# Nanobody variants against a DUF7718 domain-containing protein

The target is a DUF7718 domain-containing protein from unclassified Candidatus Micrarchaeota.

Target sequence: MEKKKGKIVVSDGAIIHWEKEFAGRPPKMVGFSVSLVASGLKGGPCVWRADTSHGFAHEHQEWNGLRIPLRGKDYNKLYENCLEKISENHRRYMELFKEKRQEK

Starting nanobody, numbered sequentially: QVQLQESGGGLVQPGGSLRLSCAASGFTFSDYSMSWVRQAPGEGREWVSDINRFDDSIYYADSVKGRFTIARDNVKNTLYLLMDSLKSDDTAVYYCARIFLTSTGDQQALKYHWGQGTQVTVSS

The two are predicted to dock like this:
Amino acid sequence: MEKKKGKIVVSDGAIIHWEKEFAGRPPKMVGFSVSLVASGLKGGPCVWRADTSHGFAHEHQEWNGLRIPLRGKDYNKLYENCLEKISENHRRYMELFKEKRQEK
Amino acid sequence: QVQLQESGGGLVQPGGSLRLSCAASGFTFSDYSMSWVRQAPGEGREWVSDINRFDDSIYYADSVKGRFTIARDNVKNTLYLLMDSLKSDDTAVYYCARIFLTSTGDQQALKYHWGQGTQVTVSS
């Protein structure tokens, strides 16, 4: 059982935190987590994440509260797709989150 | 090989307008998210606008909202930035950028393919 983790600074106010978990022989990814953290906002809130914490991959959009199942069994592909999505959309997701905090 | 070439910069008075172009080659243009990024002398890079490949939604930095417009032409493989109501604070080198991820062993890294840049100078 091996866990790997790291972060990617995507802008002065945004950090991606990732974790991957491997098990078996040969090693296979059995879990992951990818989170966009708004480090430039008060409290450093999580804006978006994808993880496998309930035994399947799902996405959380914190600006609207939606939780969306991600289809597929290949966690390597799902992880890579999630990381690409968050990396290419981080400014947009930050904007949506800020707008939600100001909305009545 | 991925190539990005910006053009359309120049010297303009405050309140003026410019259209920047970024000619793209060496990749399937419509399959990639694209950005305009600027860097003023002695400053870090500022992401000005994004147009993403997933749903074509657009981001603008607060400093340019209502004044700048990003557009892409997938037939001509060209990204545009229409700049109106220019201010001295908009003086910078403007770069076209393509974002991508690399994998090297266990490491993930965000990388950018940058163009050469085009100078925009807003001065009286």

All structures and outcomes here are computed predictions, with no experiment to confirm them.

## 1. D50→E/Y112→I

If D50→E/Y112→I is made, the binder is predicted to bind worse. In the parent, CDR2 residue D50 forms a salt bridge with target R91, while Y112 in CDR3 grazes target V10. Glutamate's extra length may misplace the charge, but the mutant has no reliable pose and neither substitution is isolated.

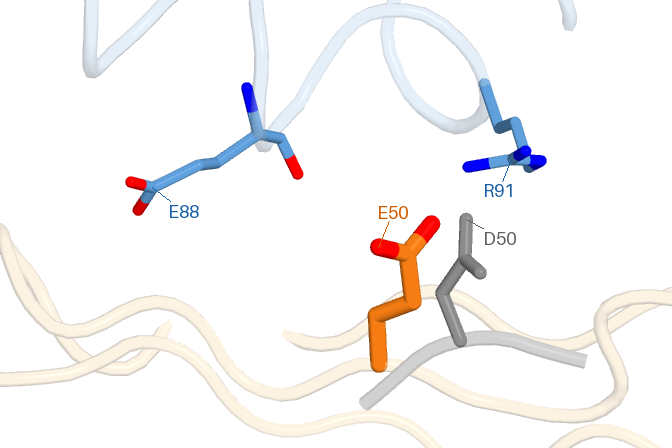
D50→E beside target E88 and R91, with the old side chain gray, the new one orange and target residues blue. Here and below, any dashes link polar atoms that lie close in one sampled model; the text follows the consensus of the predictions, so the two can differ.

## 2. R53→S

With R53→S, predicted binding suffers badly. The parent's R53, in CDR2, makes salt bridges to E84 and E88 on a target helix. Serine has no charge to offer them and the mutant cannot be placed with confidence, suggesting that this parent relies on the pairing.

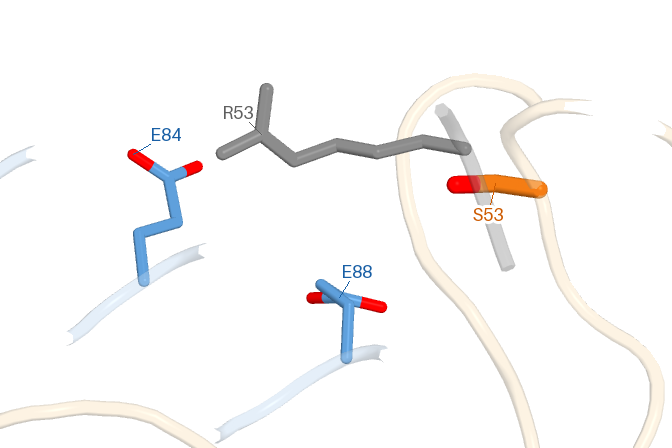
R53→S beside target E84 and E88.

## 3. Y59→F/D106→T

Y59→F/D106→T in the binder greatly weakens modelled binding. Y59 in CDR2 rests against target R91, and D106 in CDR3 forms a salt bridge with target K4. The mutant gives up the tyrosine hydroxyl and the negative charge, and finds no dependable pose. Either loss could be responsible.

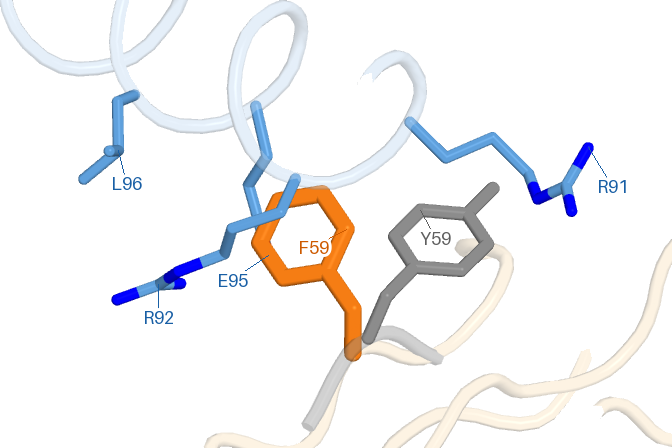
Y59→F laid onto the parent's pose, with target R91, R92, E95 and L96.

## 4. A109→K

If A109 becomes lysine, the binder is expected to bind worse. This CDR3 alanine has no stable contact with the target, and the mutant's placement is uncertain, so the contacts do not explain the decline.

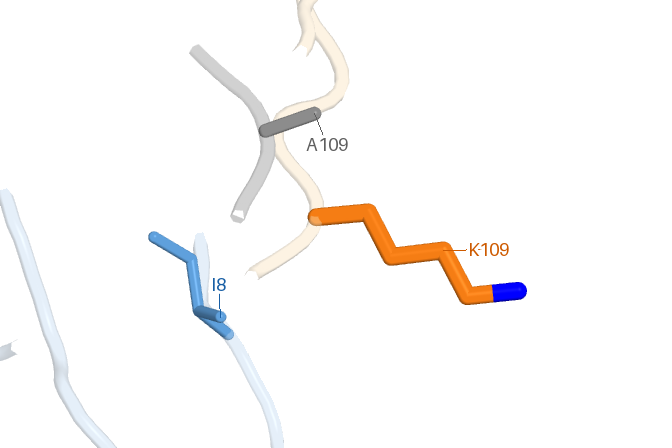
A109→K near target I8.

## 5. D50→S

With D50→S, computed binding suffers. Serine cannot keep the salt bridge to target R91, and no convincing pose emerges. Taken with mutant 1, this suggests that the position needs aspartate's charge and perhaps its particular reach.

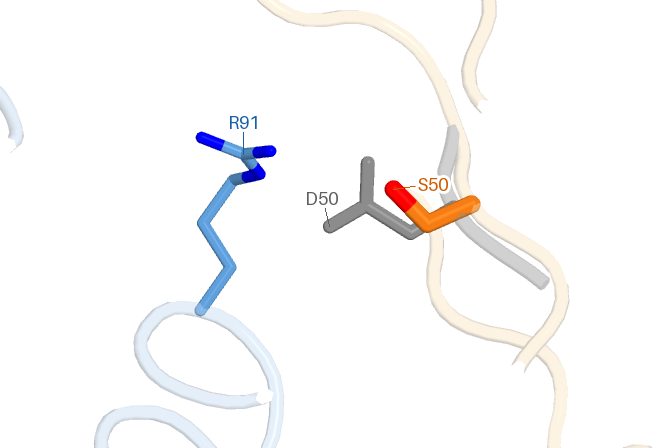
D50→S laid onto the parent's pose, with target R91.

## 6. S33→G/N52→S

S33→G/N52→S greatly strengthens predicted binding, and this mutant becomes the parent. In CDR1, S33 packs against and hydrogen-bonds to target E88, whereas G33 bonds to it through the backbone. In CDR2, N52 packs against and bonds to target N89, whereas S52 bonds to both E88 and N89.

Nearby, the backbone of binder R53 gains a hydrogen bond to target E88, S57 gains one to target N89, and Y59 meets target E95. Smaller side chains may let the loops settle closer, though this mutant alone cannot divide the credit.

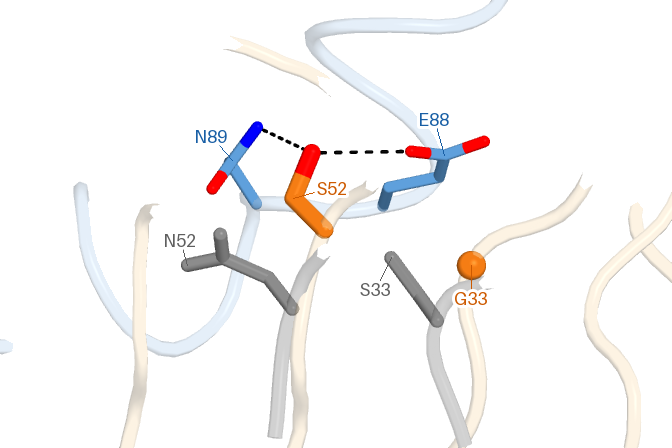
S33→G/N52→S beside target E88 and N89.

## 7. A109→V/Y112→W

If A109→V/Y112→W is made, the binder is predicted to bind worse. A109 now brushes target I8, while valine holds no lasting contact. Y112 lightly touches target H90 and R91, while tryptophan grazes V10 instead. Such marginal contacts do not clearly account for the loss.

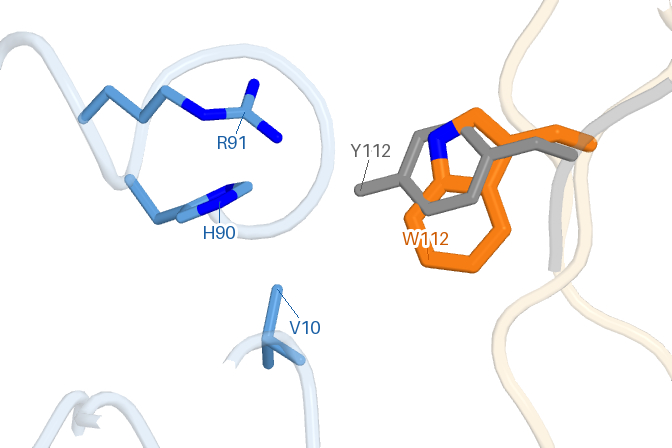
Y112→W with target V10, H90 and R91.

## 8. Y59→F

With Y59→F, modelled binding is essentially unaffected, and the parent stays. Either ring lies against target R91, R92 and E95, so the hydroxyl appears dispensable. That casts suspicion on D106→T in mutant 3, although the parent there is different.

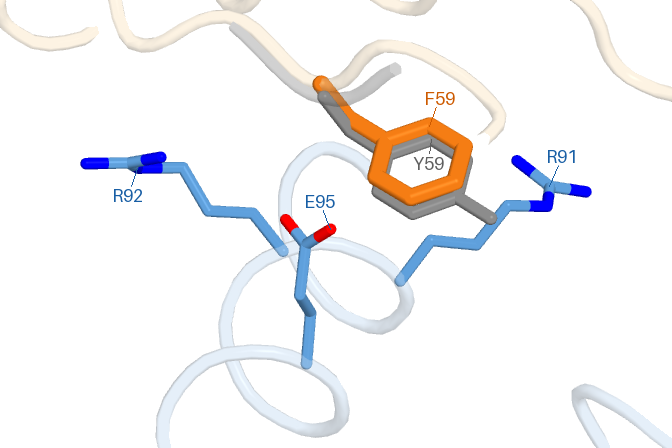
Y59→F with target R91, R92 and E95.

## 9. D50→N/I58→R

D50→N/I58→R in CDR2 sharply weakens predicted binding. Asparagine lacks the charge for D50's salt bridge with target R91, and arginine adds a positive charge where I58 skims target R92. Both plausibly suit this basic patch poorly, but the pose is unreliable and their effects cannot be separated.

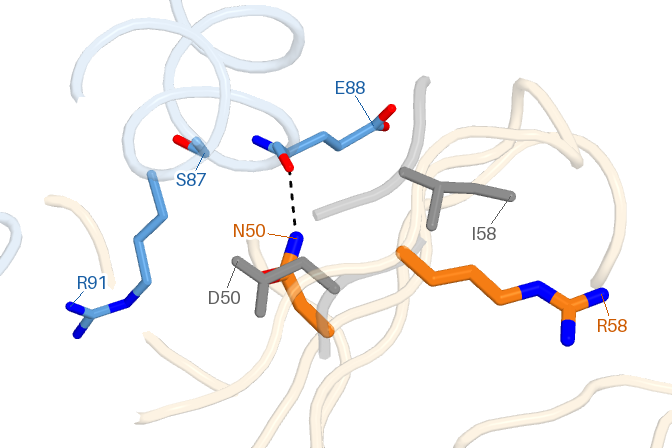
D50→N/I58→R with target S87, E88 and R91.

## 10. R53→S

If R53→S is made in the present parent, the binder is expected to bind better, and the substitution is carried forward. The salt bridges to target E84 and E88 disappear, but S53 keeps the backbone hydrogen bond to E88 and adds another through its hydroxyl. Binder S57 trades its bond to target N89 for packing against R92.

The same substitution fares very badly in mutant 2. With G33 and S52 present, the loop may sit where a short hydrogen-bonding side chain serves better than a long, flexible arginine.

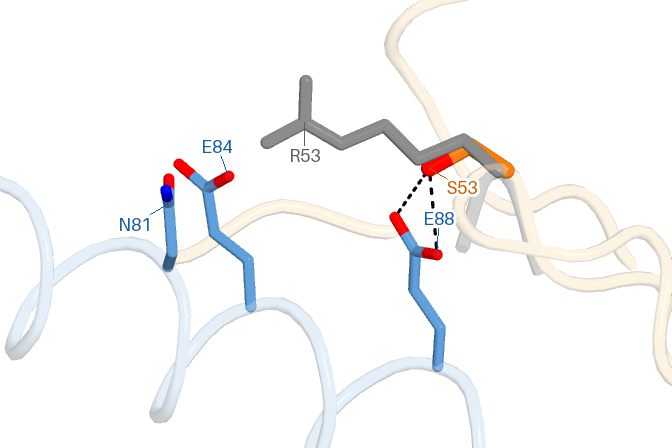
R53→S with target N81, E84 and E88.

## 11. F54→V/L110→D

With F54→V/L110→D, computed binding suffers severely. F54 in CDR2 covers target E84, K85 and E88, and L110 in CDR3 sits against target V10 and S87. Valine offers less surface and aspartate puts a charge in place of a nonpolar contact. Either could explain why no trustworthy pose remains.

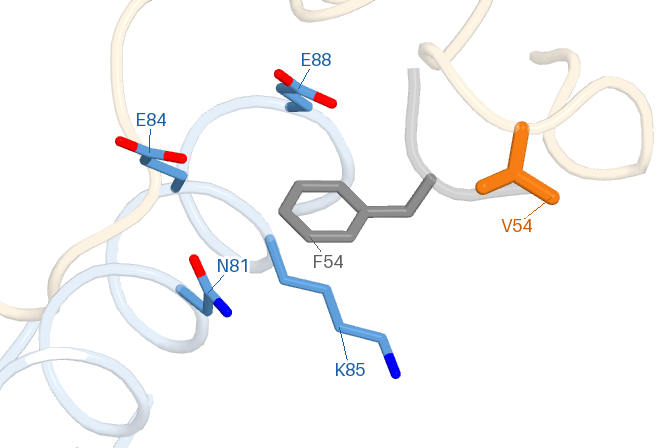
F54→V laid onto the parent's pose, with target N81, E84, K85 and E88.

## 12. G33→A/I99→V

G33→A/I99→V greatly weakens modelled binding. Alanine presses against target E88 without glycine's backbone hydrogen bond. In CDR3, I99 packs against target S87, which the shorter valine scarcely reaches. Hydrogen bonds from binder S52 to target N89 and from binder Y112 to target R91 also vanish. The added methyl may hold the helix away, though the trimmed isoleucine could contribute too.

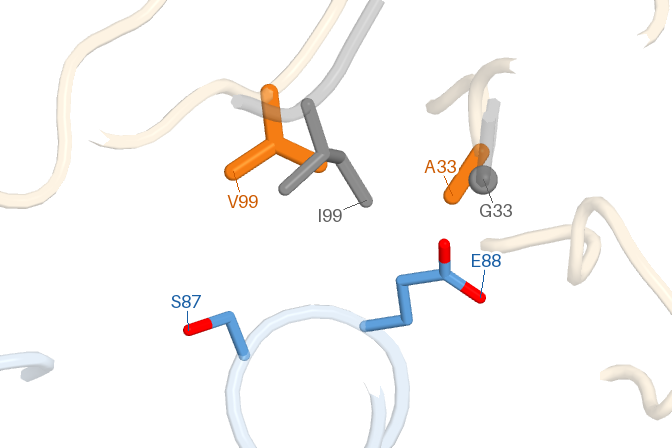
G33→A/I99→V beside target S87 and E88.

## 13. S52→K/F54→N

If S52→K/F54→N is made, the binder is predicted to bind far worse. A long lysine replaces the serine bonded to target E88 and N89, and a small amide replaces the ring covering target E84, K85 and E88. Crowding and lost packing are both plausible, but the mutant's pose is too uncertain to tell.

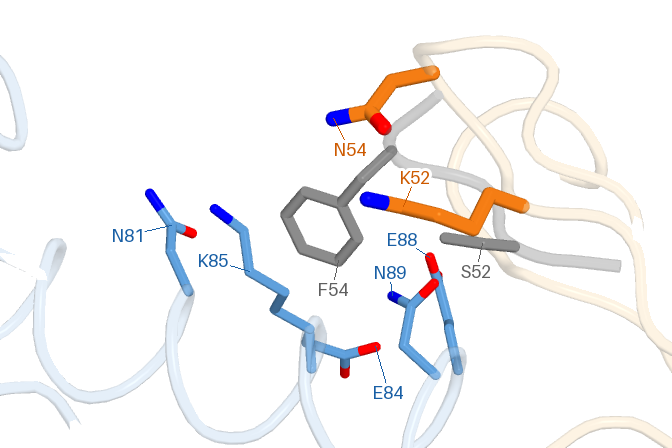
S52→K/F54→N with target N81, E84, K85, E88 and N89.

## 14. Y59→W

With Y59→W, predicted binding drops steeply. Tyrosine lies against target R91 and R92, whereas tryptophan shifts to R92 and E95. Binder D50 loses its packing against target R91, and framework K65 loses its salt bridge to target E95. Binder D62 no longer sits near the like-charged E95, but that relief apparently falls short. Since phenylalanine is tolerated, the larger ring probably displaces its neighbors.

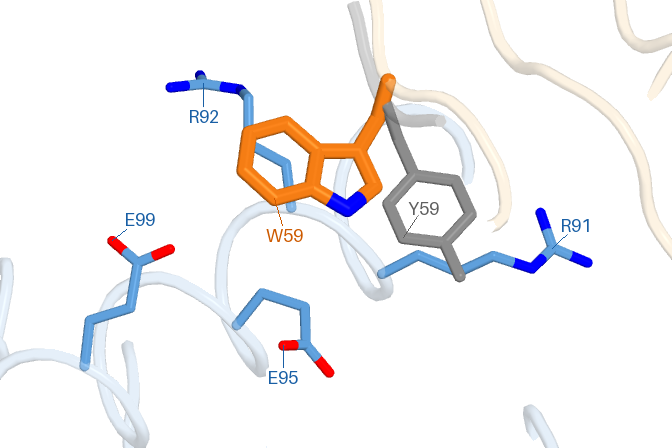
Y59→W with target R91, R92, E95 and E99.

## 15. Q108→Y/A109→K

Q108→Y/A109→K in CDR3 leaves computed binding about as it is, and neither substitution is kept. Q108 touches target I8 and hydrogen-bonds to Y79, while tyrosine gives up that bond and spreads over target I8, W18, Y79 and L83. K109, like alanine, only brushes target I8. Binder K65 gains a salt bridge to target E99, but S57 and I99 lose their packing against target R92 and S87, respectively. These changes may cancel.

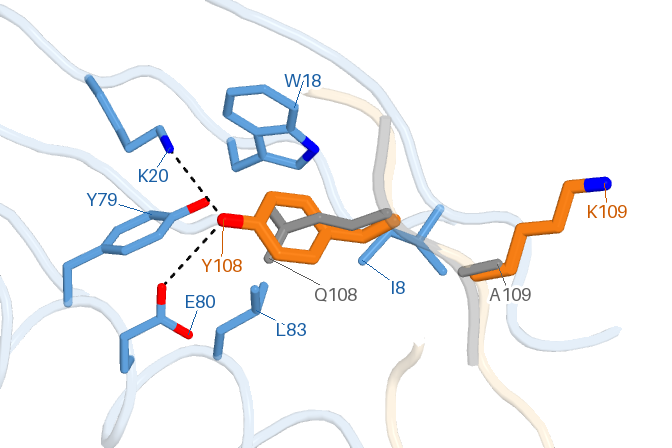
Q108→Y/A109→K with target I8, W18, K20, Y79, E80 and L83.

## 16. Q108→Y

If Q108→Y is made alone, the binder is expected to bind about equally well, so the parent stays. Tyrosine packs as in mutant 15 and hydrogen-bonds to target K20, and binder K65 again pairs with target E99. The contacts do not explain why these additions bring no benefit. The comparison also suggests that A109→K costs little here, unlike in mutant 4.

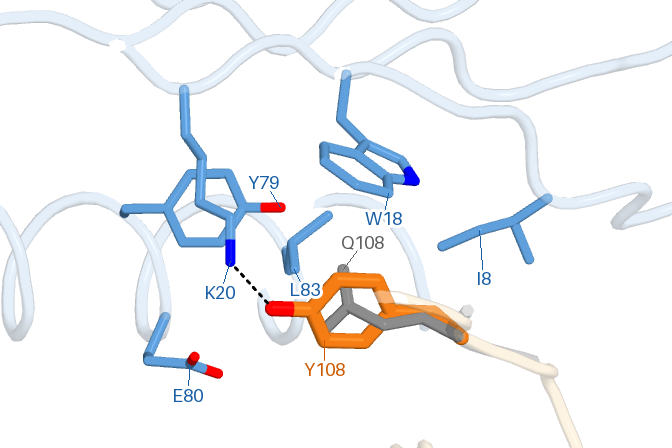
Q108→Y with target I8, W18, K20, Y79, E80 and L83.

## 17. S52→Y

With S52→Y, modelled binding suffers heavily. Serine hydrogen-bonds to target E88 and N89, whereas the mutant has no credible pose. There is probably no room for an aromatic ring so close to the helix.

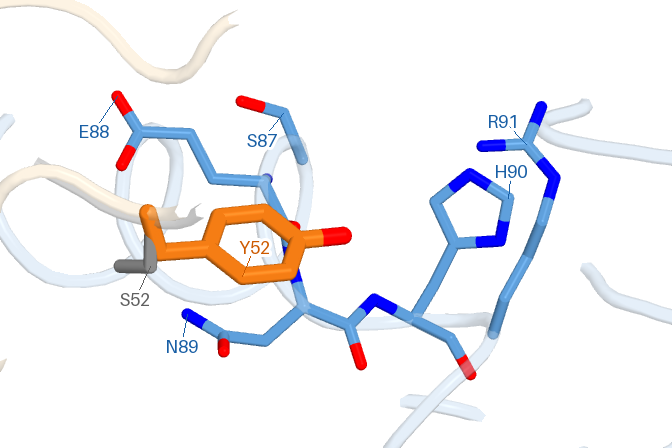
S52→Y laid onto the parent's pose, with target S87 through R91.

## 18. S52→N

S52→N strengthens predicted binding and is carried forward. Asparagine, the starting residue, gives up serine's hydrogen bond to target E88 but keeps the bond to N89 and also packs against it. A compact amide may fill the space better while binder G33 and S53 hold target E88.

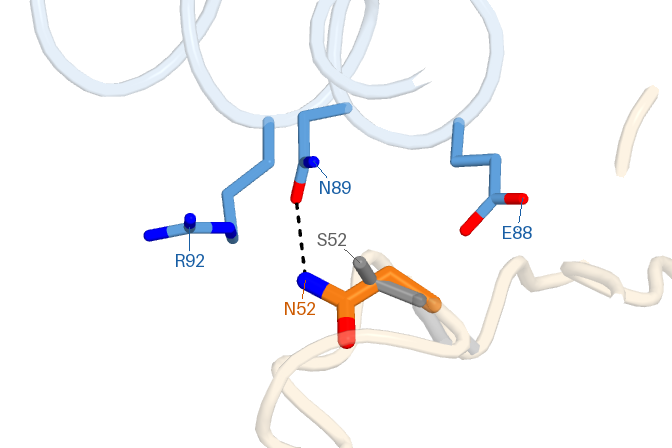
S52→N with target E88, N89 and R92.

## 19. Y32→W/S57→G

If Y32→W/S57→G is made, the binder is predicted to bind far worse. Y32 in CDR1 only grazes target E88, and S57 in CDR2 rests against target R92. Tryptophan may crowd the interface, while glycine removes a side chain and may loosen its loop. The mutant cannot be placed reliably, and neither substitution is tested alone.

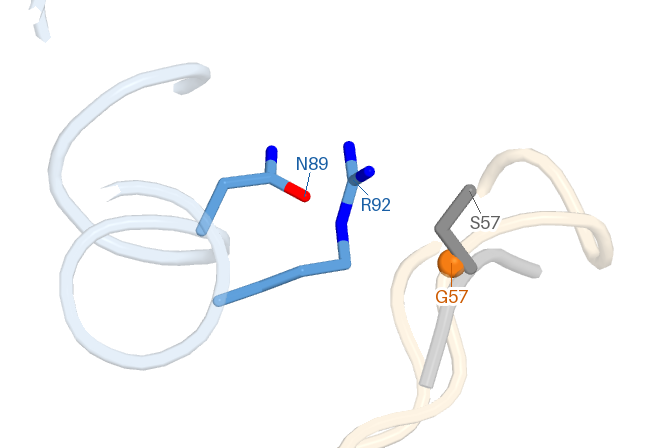
S57→G laid onto the parent's pose, with target N89 and R92.

## The best design and what the target favors

Mutant 18 ranks highest overall: QVQLQESGGGLVQPGGSLRLSCAASGFTFSDYGMSWVRQAPGEGREWVSDINSFDDSIYYADSVKGRFTIARDNVKNTLYLLMDSLKSDDTAVYYCARIFLTSTGDQQALKYHWGQGTQVTVSS

It has a confidently modelled interface and is predicted to bind far better than the start, from which it differs only by S33→G/R53→S. It differs from the much poorer mutant 2 only at position 33, which shows how much glycine matters to the prediction when S53 is present.

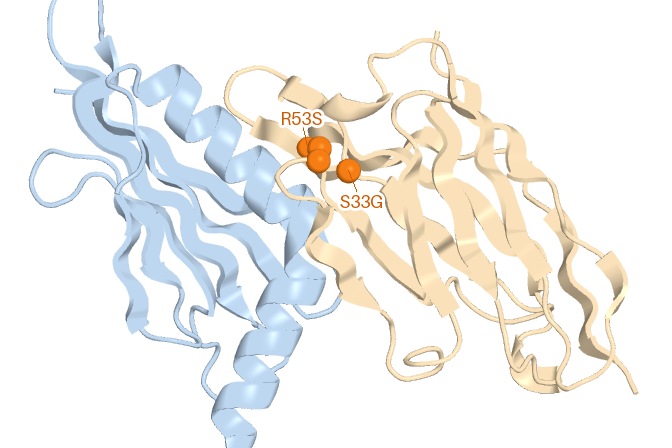
The final complex, with the target pale blue, the binder pale orange and side chains that differ from the start as orange spheres.

The predictions favor small residues that hydrogen-bond closely to target E88 and N89: glycine at binder position 33, serine at 53 provided that glycine is present, and asparagine ahead of serine at 52. Around target R91 and R92, they favor aspartate at binder position 50 and tyrosine or phenylalanine at 59. Binder W47, S57 and Y112 also contact this basic patch, and K65 pairs with target E95.

Nonpolar binder residues F54, I99, L101 and L110 cover the target helix and neighboring V10, and binder D106 pairs with target K4. These look worth keeping, although none is varied alone and L101 is never changed. Binder position 108 accepts glutamine or tyrosine about equally.

The predictions argue against bulk at binder position 52, tryptophan at 59, loss of the negative charge at 50, and even a small side chain at 33.